The starting design was a 69-residue minibinder that lay against its target, a bacterial kinase, using two helices and nearby loops.

Target sequence: MEAVILIGIQASGKSSFCRDRFYNTHIRINLDMLKTRHREAILVQACLDAQQRFVVDNTNPTPADRARYILPAKENRFRVVGYYFQSVVEDCKRRNAQRQGKQVIPVPGILATHKKLVLPRWDEGFDALYYVKMGANYSFIVKEWNQYSKG

Starting binder sequence: MSRRRYSPERAERIARALREALGFAISDDDPDEARELLRDLRKAIEHMGLVGDLPDLYDAIERALRRLQ

Backbone model:
């Protein structure tokens, strides 16, 4: 079974990518939708217990944030896949300003998340890592992480 | 036939979690978020093979989705 971890600041394309690639096969875990970490943990545990594929559509900026999902997923023998979304602040601020209604995030929130953002590392427990960039027409370019590993 | 998909304890944990998540969806003030969660729960019950085991829960999810159309 597969646990997908999306990583990136707000308006980096995570939710659109999630809808395009995982809607029919994965349960979406989204803290903004679920409102609390308690509710999030309940749904994640149900997926683990049922061997149900899931995708964590959160910003997940730090290794600690990601470990919240990676550790229990590995313990339950899930394959863990990470997608890091290009997080250029000016691009994301522009895209955020074009959102509708409740989806618009205050810019300080984008900046705060960017400040915390740590590139994913293989030693966090990923079985696969990808880099994602939004292209023209809201298309996505996906590359293997090897081009961006540091260390 | 001797192979069970879930132990009784695991099946109960899954059932309880799905019922709690239904509660989250029904209490959500945003109908678009509620609809999305309800569709995910329906998908989860189907993929987990629990439609026959949890028919009341499955019916409740479908009824809630109809109310949000």
């Amino acid at each position: 079974m597969e646990a997908v971890i999306l990583i990136g600041i707000q308006a980096s394309g995570k939710s659109s990518f999630c809808r395009d690639r995982f809607y029919n096969t994965h349960i979406r875990i989204n803290l903004d939708m679920l409102k609390t970490r308690h509710r999030e943990a309940i749904l994640v545990q149900a997926c683990l217990d049922a061997q149900q594929r899931f995708v964590v559509d959160n910003t997940n900026p730090t290794p600690a944030d990601r470990a919240r999902y990676i550790l229990p997923a590995k313990e339950n023998r899930f394959r863990v896949v990470g997608y890091y979304f290009q997080s250029v602040v000016e691009d994301c601020k522009r895209r955020n300003a074009q959102r509708q209604g409740k989806q618009v995030i205050p810019v300080p929130g984008i900046l705060a998340t960017h400040k915390k953002l740590v590139l994913p590392r293989w030693d966090e427990g990923f079985d696969a890592l990808y880099y994602v960039k939004m292209g023209a027409n809201y298309s996505f370019i996906v590359k293997e992480w090897n081009q961006y590993s540091k260390g | 036939m001797s192979r069970r998909r879930y132990s009784p304890e695991r099946a109960e944990r899954i059932a309880r979690a799905l019922r709690e998540a239904l509660g989250f969806a029904i209490s959500d003030d945003d109908p678009d978020e509620a609809r999305e969660l309800l569709r995910d729960l329906r998908k989860a019950i189907e993929h987990m093979g629990l439609v026959g085991d949890l028919p009341d829960l499955y019916d409740a999810i479908e009824r809630a989705l109809r109310r949000l159309q």

Binder Y6, R10, R13 and I14 gathered around target D49 and A50, and binder F24 rested on target R39. Along the binder's second helix, L37, A44 and M48 met a largely nonpolar surface including target M33, L34, I27 and A50, while D40 and K43 hydrogen-bonded to the target's backbone. Binder R13, D30, E33 and E36 formed salt bridges with target D49, K102, K35 and R28, respectively. All structures, and every verdict on whether binding rose, fell or held, came from computation rather than measurement. Each step made a pair of binder replacements in the running best.

My read on step 1, I14→A with A44→R, was a large predicted loss in affinity. Binder I14 had packed against target D49 and A50, and binder A44 against target I27; the variant had no reliable pose. Alanine may have left a gap, or arginine may have crowded a spot suited to a small residue.

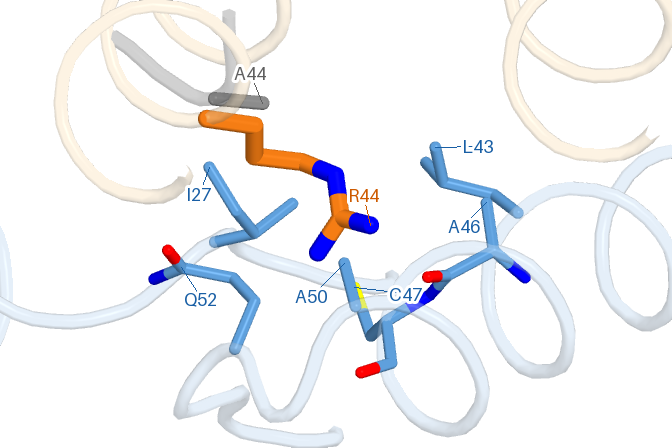
A44→R near target I27, L43 and A46, overlaid on the earlier pose, with the old side chain gray, the new one orange and target residues blue. The close-ups each come from a single predicted structure, whose polar contacts are dashed; the text counts only contacts that most of the models share.

In step 2, the R13→K and I14→S variant was predicted to be a far worse binder than the running best. It could not be placed with confidence. Lysine kept the charge that had paired with target D49, so I suspected serine, which is small and polar where isoleucine had offered a hydrophobic surface to target A50.

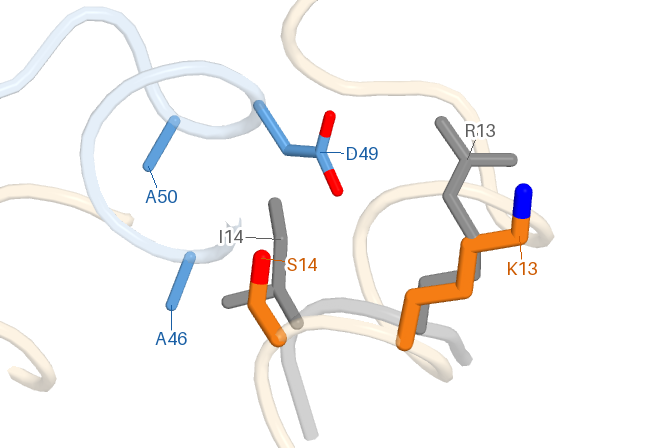
R13→K and I14→S beside target A46, D49 and A50.

Introducing E36→Y and L37→I in step 3 gave much looser predicted binding. No dependable pose emerged. Tyrosine could not reproduce the salt bridge to target R28, and isoleucine, branched close to the backbone, may have fitted target M33 and L34 less well than leucine had.

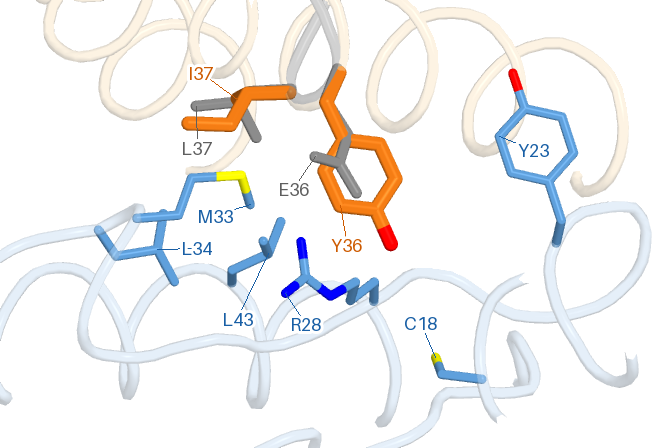
E36→Y and L37→I near target R28, M33 and L34, overlaid on the earlier pose.

In step 4, R13→Y with I14→Y, placed in the running best, seemed strongly unfavorable to modelled binding. The binder's position became uncertain. The pair removed the charge facing target D49 and put neighboring aromatic rings at a patch that perhaps had no room for them.

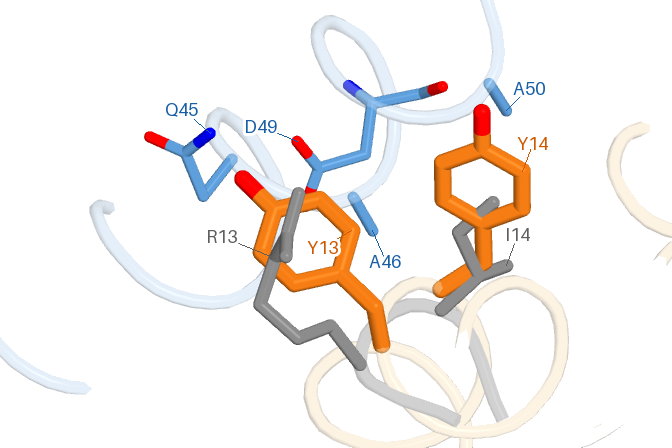
R13→Y and I14→Y near target A46, D49 and A50, overlaid on the earlier pose.

The predicted consequence of Y6→F and R13→M in step 5 was weakened binding. Phenylalanine still packed on target A50, but methionine gave up the salt bridge to target D49 and only grazed target I42. The binder shifted, and its R10 and I14 lost their packing. New contacts from binder R5, E20 and D29, to target A50, R39 and K102 respectively, apparently did not compensate. This suggested that R13 had helped hold the first helix in place.

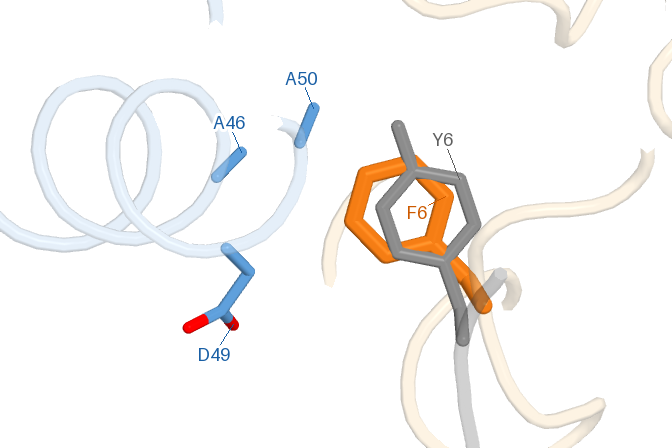
Y6→F near target A46, D49 and A50, with the old binder overlaid on the new pose.

In step 6, D30→N with L37→M had essentially no effect on predicted binding, and the starting design remained the running best. Asparagine lost the salt bridge to target K102, while methionine kept target M33 but let go of target L34. Those contacts seemed dispensable in this combination.

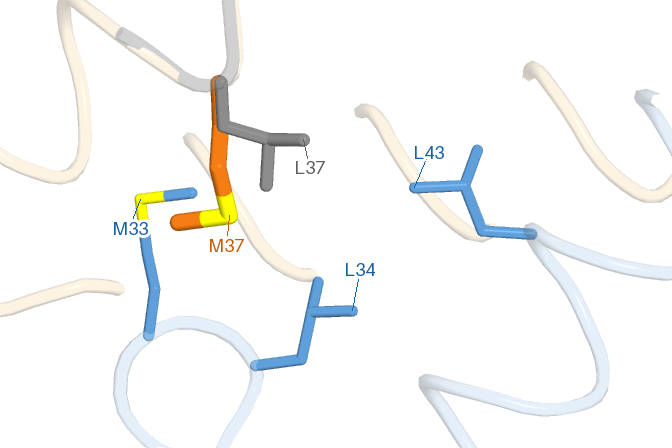
L37→M beside target M33, L34 and L43.

For step 7, D30→E with H47→T, my read was a probable large drop in affinity. Binder D30 had paired with target K102, and binder H47 had only brushed target N24, T25 and Q52. The variant had no trustworthy pose. With the acidic charge retained and the histidine so lightly engaged, the contacts did not explain a loss of this size.

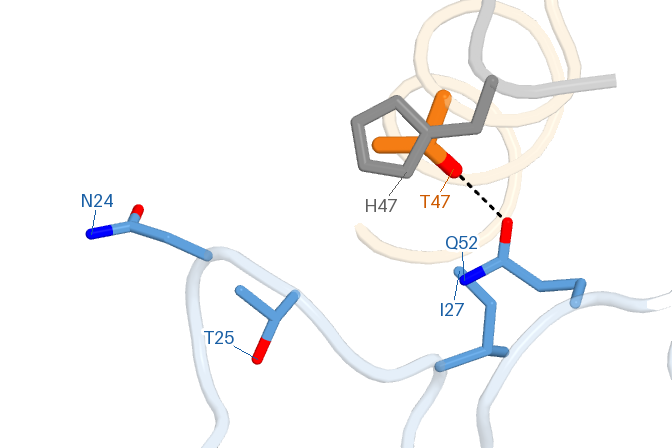
H47→T near target N24, T25, I27 and Q52.

The step 8 variant, R10→K with H47→T, was a worse binder than the running best by prediction. Lysine kept the packing on target D49 and added a hydrogen bond to its backbone. Threonine made only glancing contact with target N24, I27 and Q52. Having appeared in successive losses, the short, branched threonine looked a poor match for this site, though it was never tested alone.

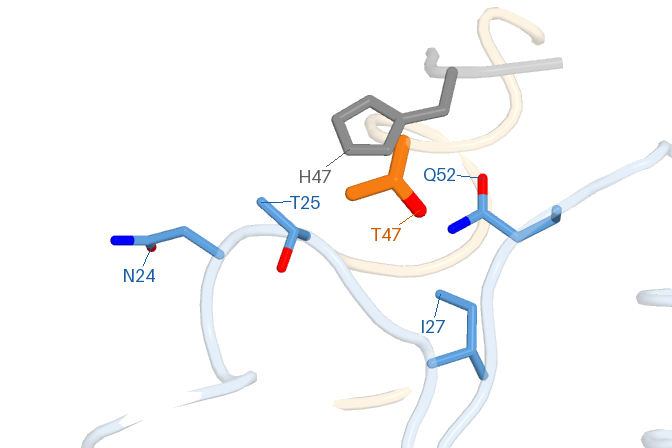
H47→T facing target N24, T25, I27 and Q52.

With I14→G and E20→M introduced in step 9, modelled binding became far looser. There was no credible pose. Binder E20 had hardly reached target I42, so glycine seemed the likelier cause: it removed the side chain that had lain on target D49 and A50, and it tends to destabilize helices.

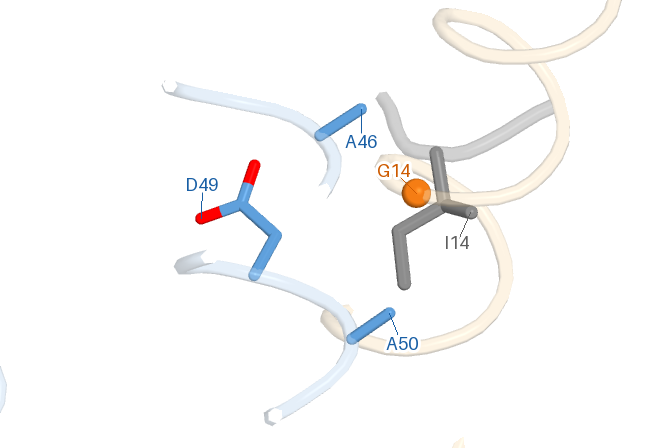
I14→G beside target A46, D49 and A50.

In step 10, E36→I with D40→N appeared inconsequential for predicted binding, and the pair was not kept. Isoleucine lost the salt bridge to target R28 and merely skimmed that residue and target M33. Asparagine preserved the hydrogen bond to the backbone of target R28 and packed on that residue in place of target I27. A backbone hydrogen bond needs no charge, which may be why the amide could stand in.

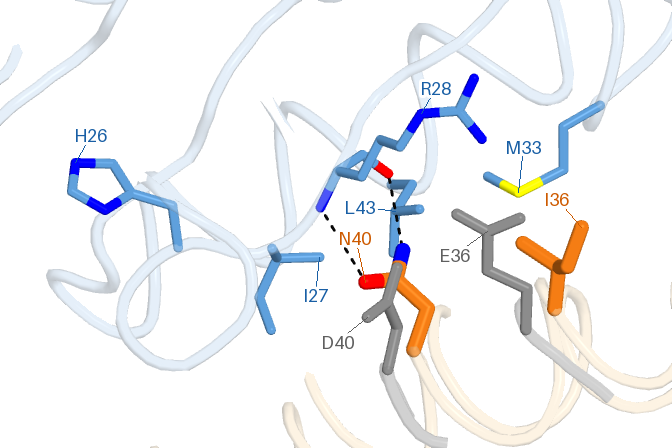
E36→I and D40→N near target I27, R28 and M33.

The computed consequence of R10→Q and I14→E in step 11 was greatly weakened binding. The binder found no convincing placement. Both original residues had packed on target D49, and the pair removed a positive charge near that aspartate while adding a negative one. Repulsion and lost hydrophobic packing were plausible causes.

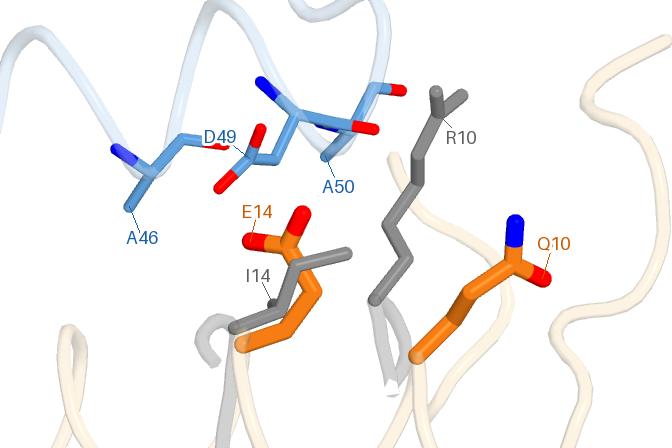
R10→Q and I14→E near target A46, D49 and A50, overlaid on the earlier pose.

In step 12, I14→P with E36→H sharply weakened predicted binding. The pose was unresolved. Since the salt bridge from binder E36 to target R28 had been expendable in step 10, suspicion fell on proline, which lacks a backbone amide hydrogen and could have distorted the helix facing target D49 and A50.

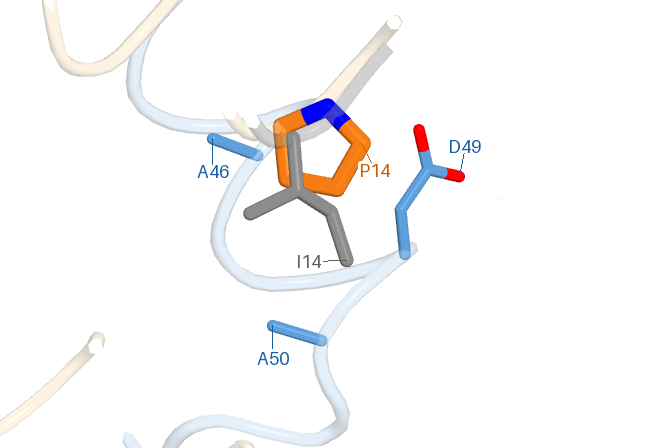
I14→P beside target A46, D49 and A50.

I read step 13, Y6→W with F24→N, as a large expected loss in affinity. No firm pose was obtained. Tryptophan was bulkier than the tyrosine that had sat on target A50, and asparagine lacked the broad ring that had lain against target R39. Either could have unsettled the interface.

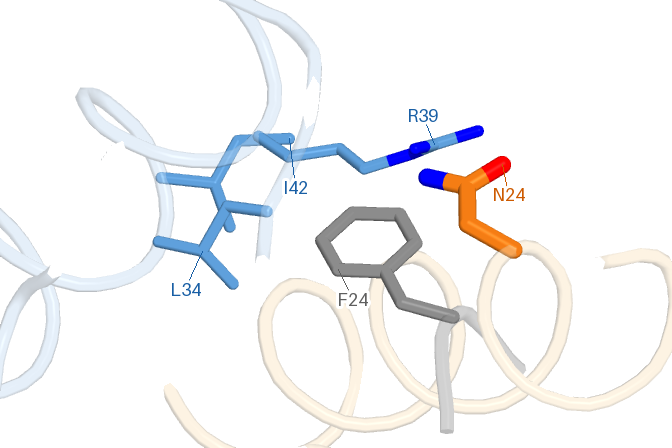
F24→N near target L34, R39 and I42.

In step 14, the E33→Q and K43→I variant was modelled as a poorer binder than the running best. Glutamine stayed on target M33 and exchanged the salt bridge to target K35 for a hydrogen bond. Isoleucine still packed on target I27 but, having no side-chain donor, lost the hydrogen bonds to the backbone of target Y23 and H26. The pair thus gave up polar contacts with no new packing to show for it, a possible reason for the decline.

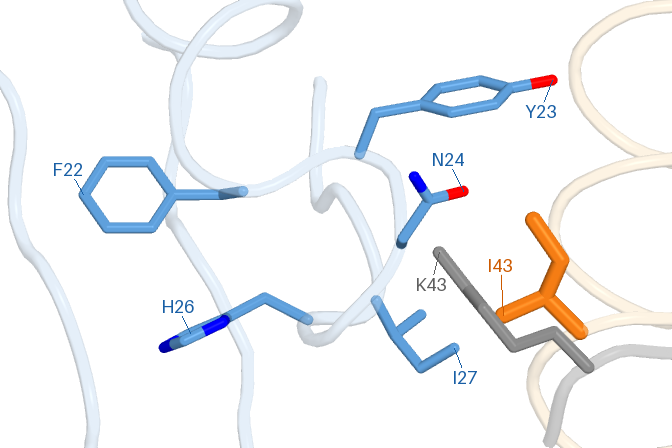
K43→I near target Y23, H26 and I27.

Introducing E20→P and D30→N in step 15 led to much looser computed binding. The complex could not be modelled reliably. D30→N, which forfeits the salt bridge to target K102, had been tolerated in step 6. Binder E20 had scarcely touched target I42, so I inferred that proline had harmed the first helix itself.

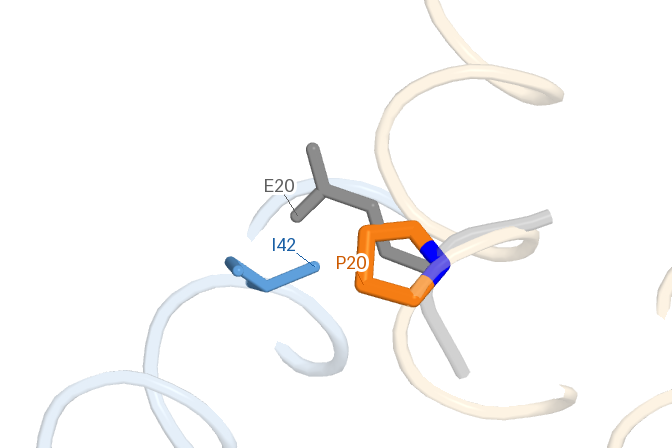
E20→P near target I42, overlaid on the earlier pose.

In step 16, R10→L with E36→M seemed highly unfavorable to predicted binding. The binder had no well-defined position. The pair removed the arginine lying on target D49 and the glutamate paired with target R28. Given that isoleucine had been accepted at binder position 36, the lost positive charge near target D49 was the more likely culprit.

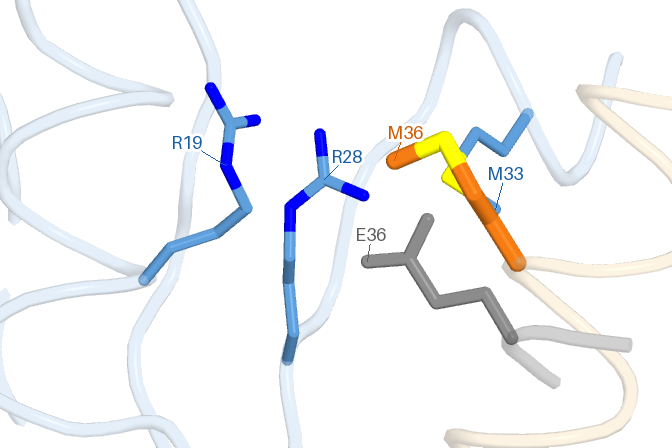
E36→M near target R19, R28 and M33.

The predicted consequence of E33→R and H47→M in step 17 was greatly strengthened binding, and this variant became the running best. Where histidine had made only faint contact, methionine packed on target N24, T25, H26 and Q52. Arginine kept the packing on target M33 but replaced the salt bridge with a like charge close to target K35, and binder K43 lost its hydrogen bond to target H26. The gain therefore plausibly came from the long, flexible methionine filling a site that histidine and threonine had not, though the replacements were not separated.

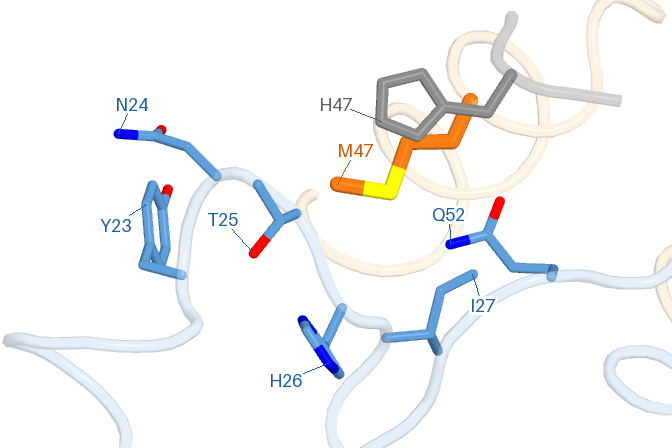
H47→M against target N24, T25, H26 and Q52.

In step 18, R4→K with D40→V improved predicted binding, and both were carried forward. Binder R4 had made no lasting contact, whereas lysine hydrogen-bonded to the backbone of target A50 and Q51. Binder D40 by then only skirted target R28 and M33, and valine packed on the latter, as suits a nonpolar side chain beside methionine. Either gain may have outweighed the loss of the hydrogen bond from binder K43 to target Y23.

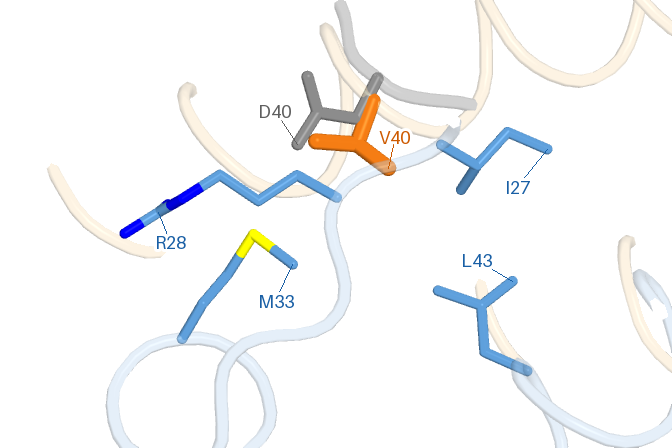
D40→V near target I27, R28 and M33.

The overall best was the step 18 design, carrying R4→K, E33→R, D40→V and H47→M. It had a confidently modelled interface and was predicted to bind far better than the start.

Final binder sequence: MSRKRYSPERAERIARALREALGFAISDDDPDRARELLRVLRKAIEMMGLVGDLPDLYDAIERALRRLQ

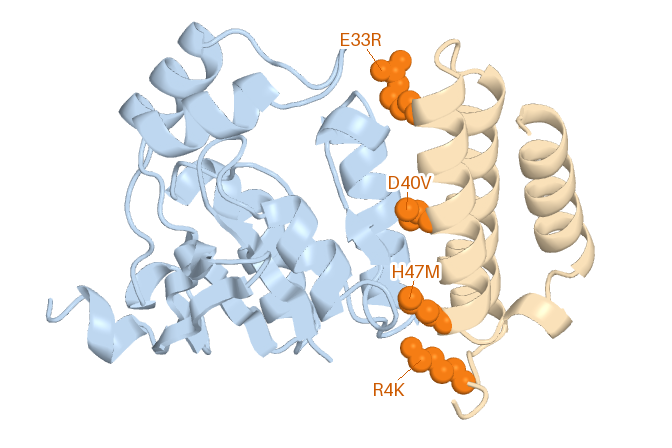
The whole final complex, with the target pale blue, the binder pale orange and side chains that differ from the start as orange spheres.

Taken together, the predictions favored keeping the binder's grip around target D49 and A50: a medium-sized hydrophobic residue at 14, arginines at 10 and 13, and an aromatic ring at 6. Every variant that replaced binder I14 fared far worse, although each carried another replacement too. Lysine at binder position 4 extended this patch by donating hydrogen bonds to the target's backbone.

Elsewhere the predictions favored close, mostly nonpolar packing. That meant binder M47 against target N24, T25, H26 and Q52, binder V40 and L37 on target M33, and binder F24 on target R39 and I42, with binder A44 left small against target I27 and binder M48 retained beside target A50. The salt bridges from binder positions 30, 33 and 36 could each be given up in some combination without a predicted loss. The models argued against proline or glycine in the binder's first helix, a small, polar or aromatic residue at 14, threonine at 47, and the removal of positive charge facing target D49.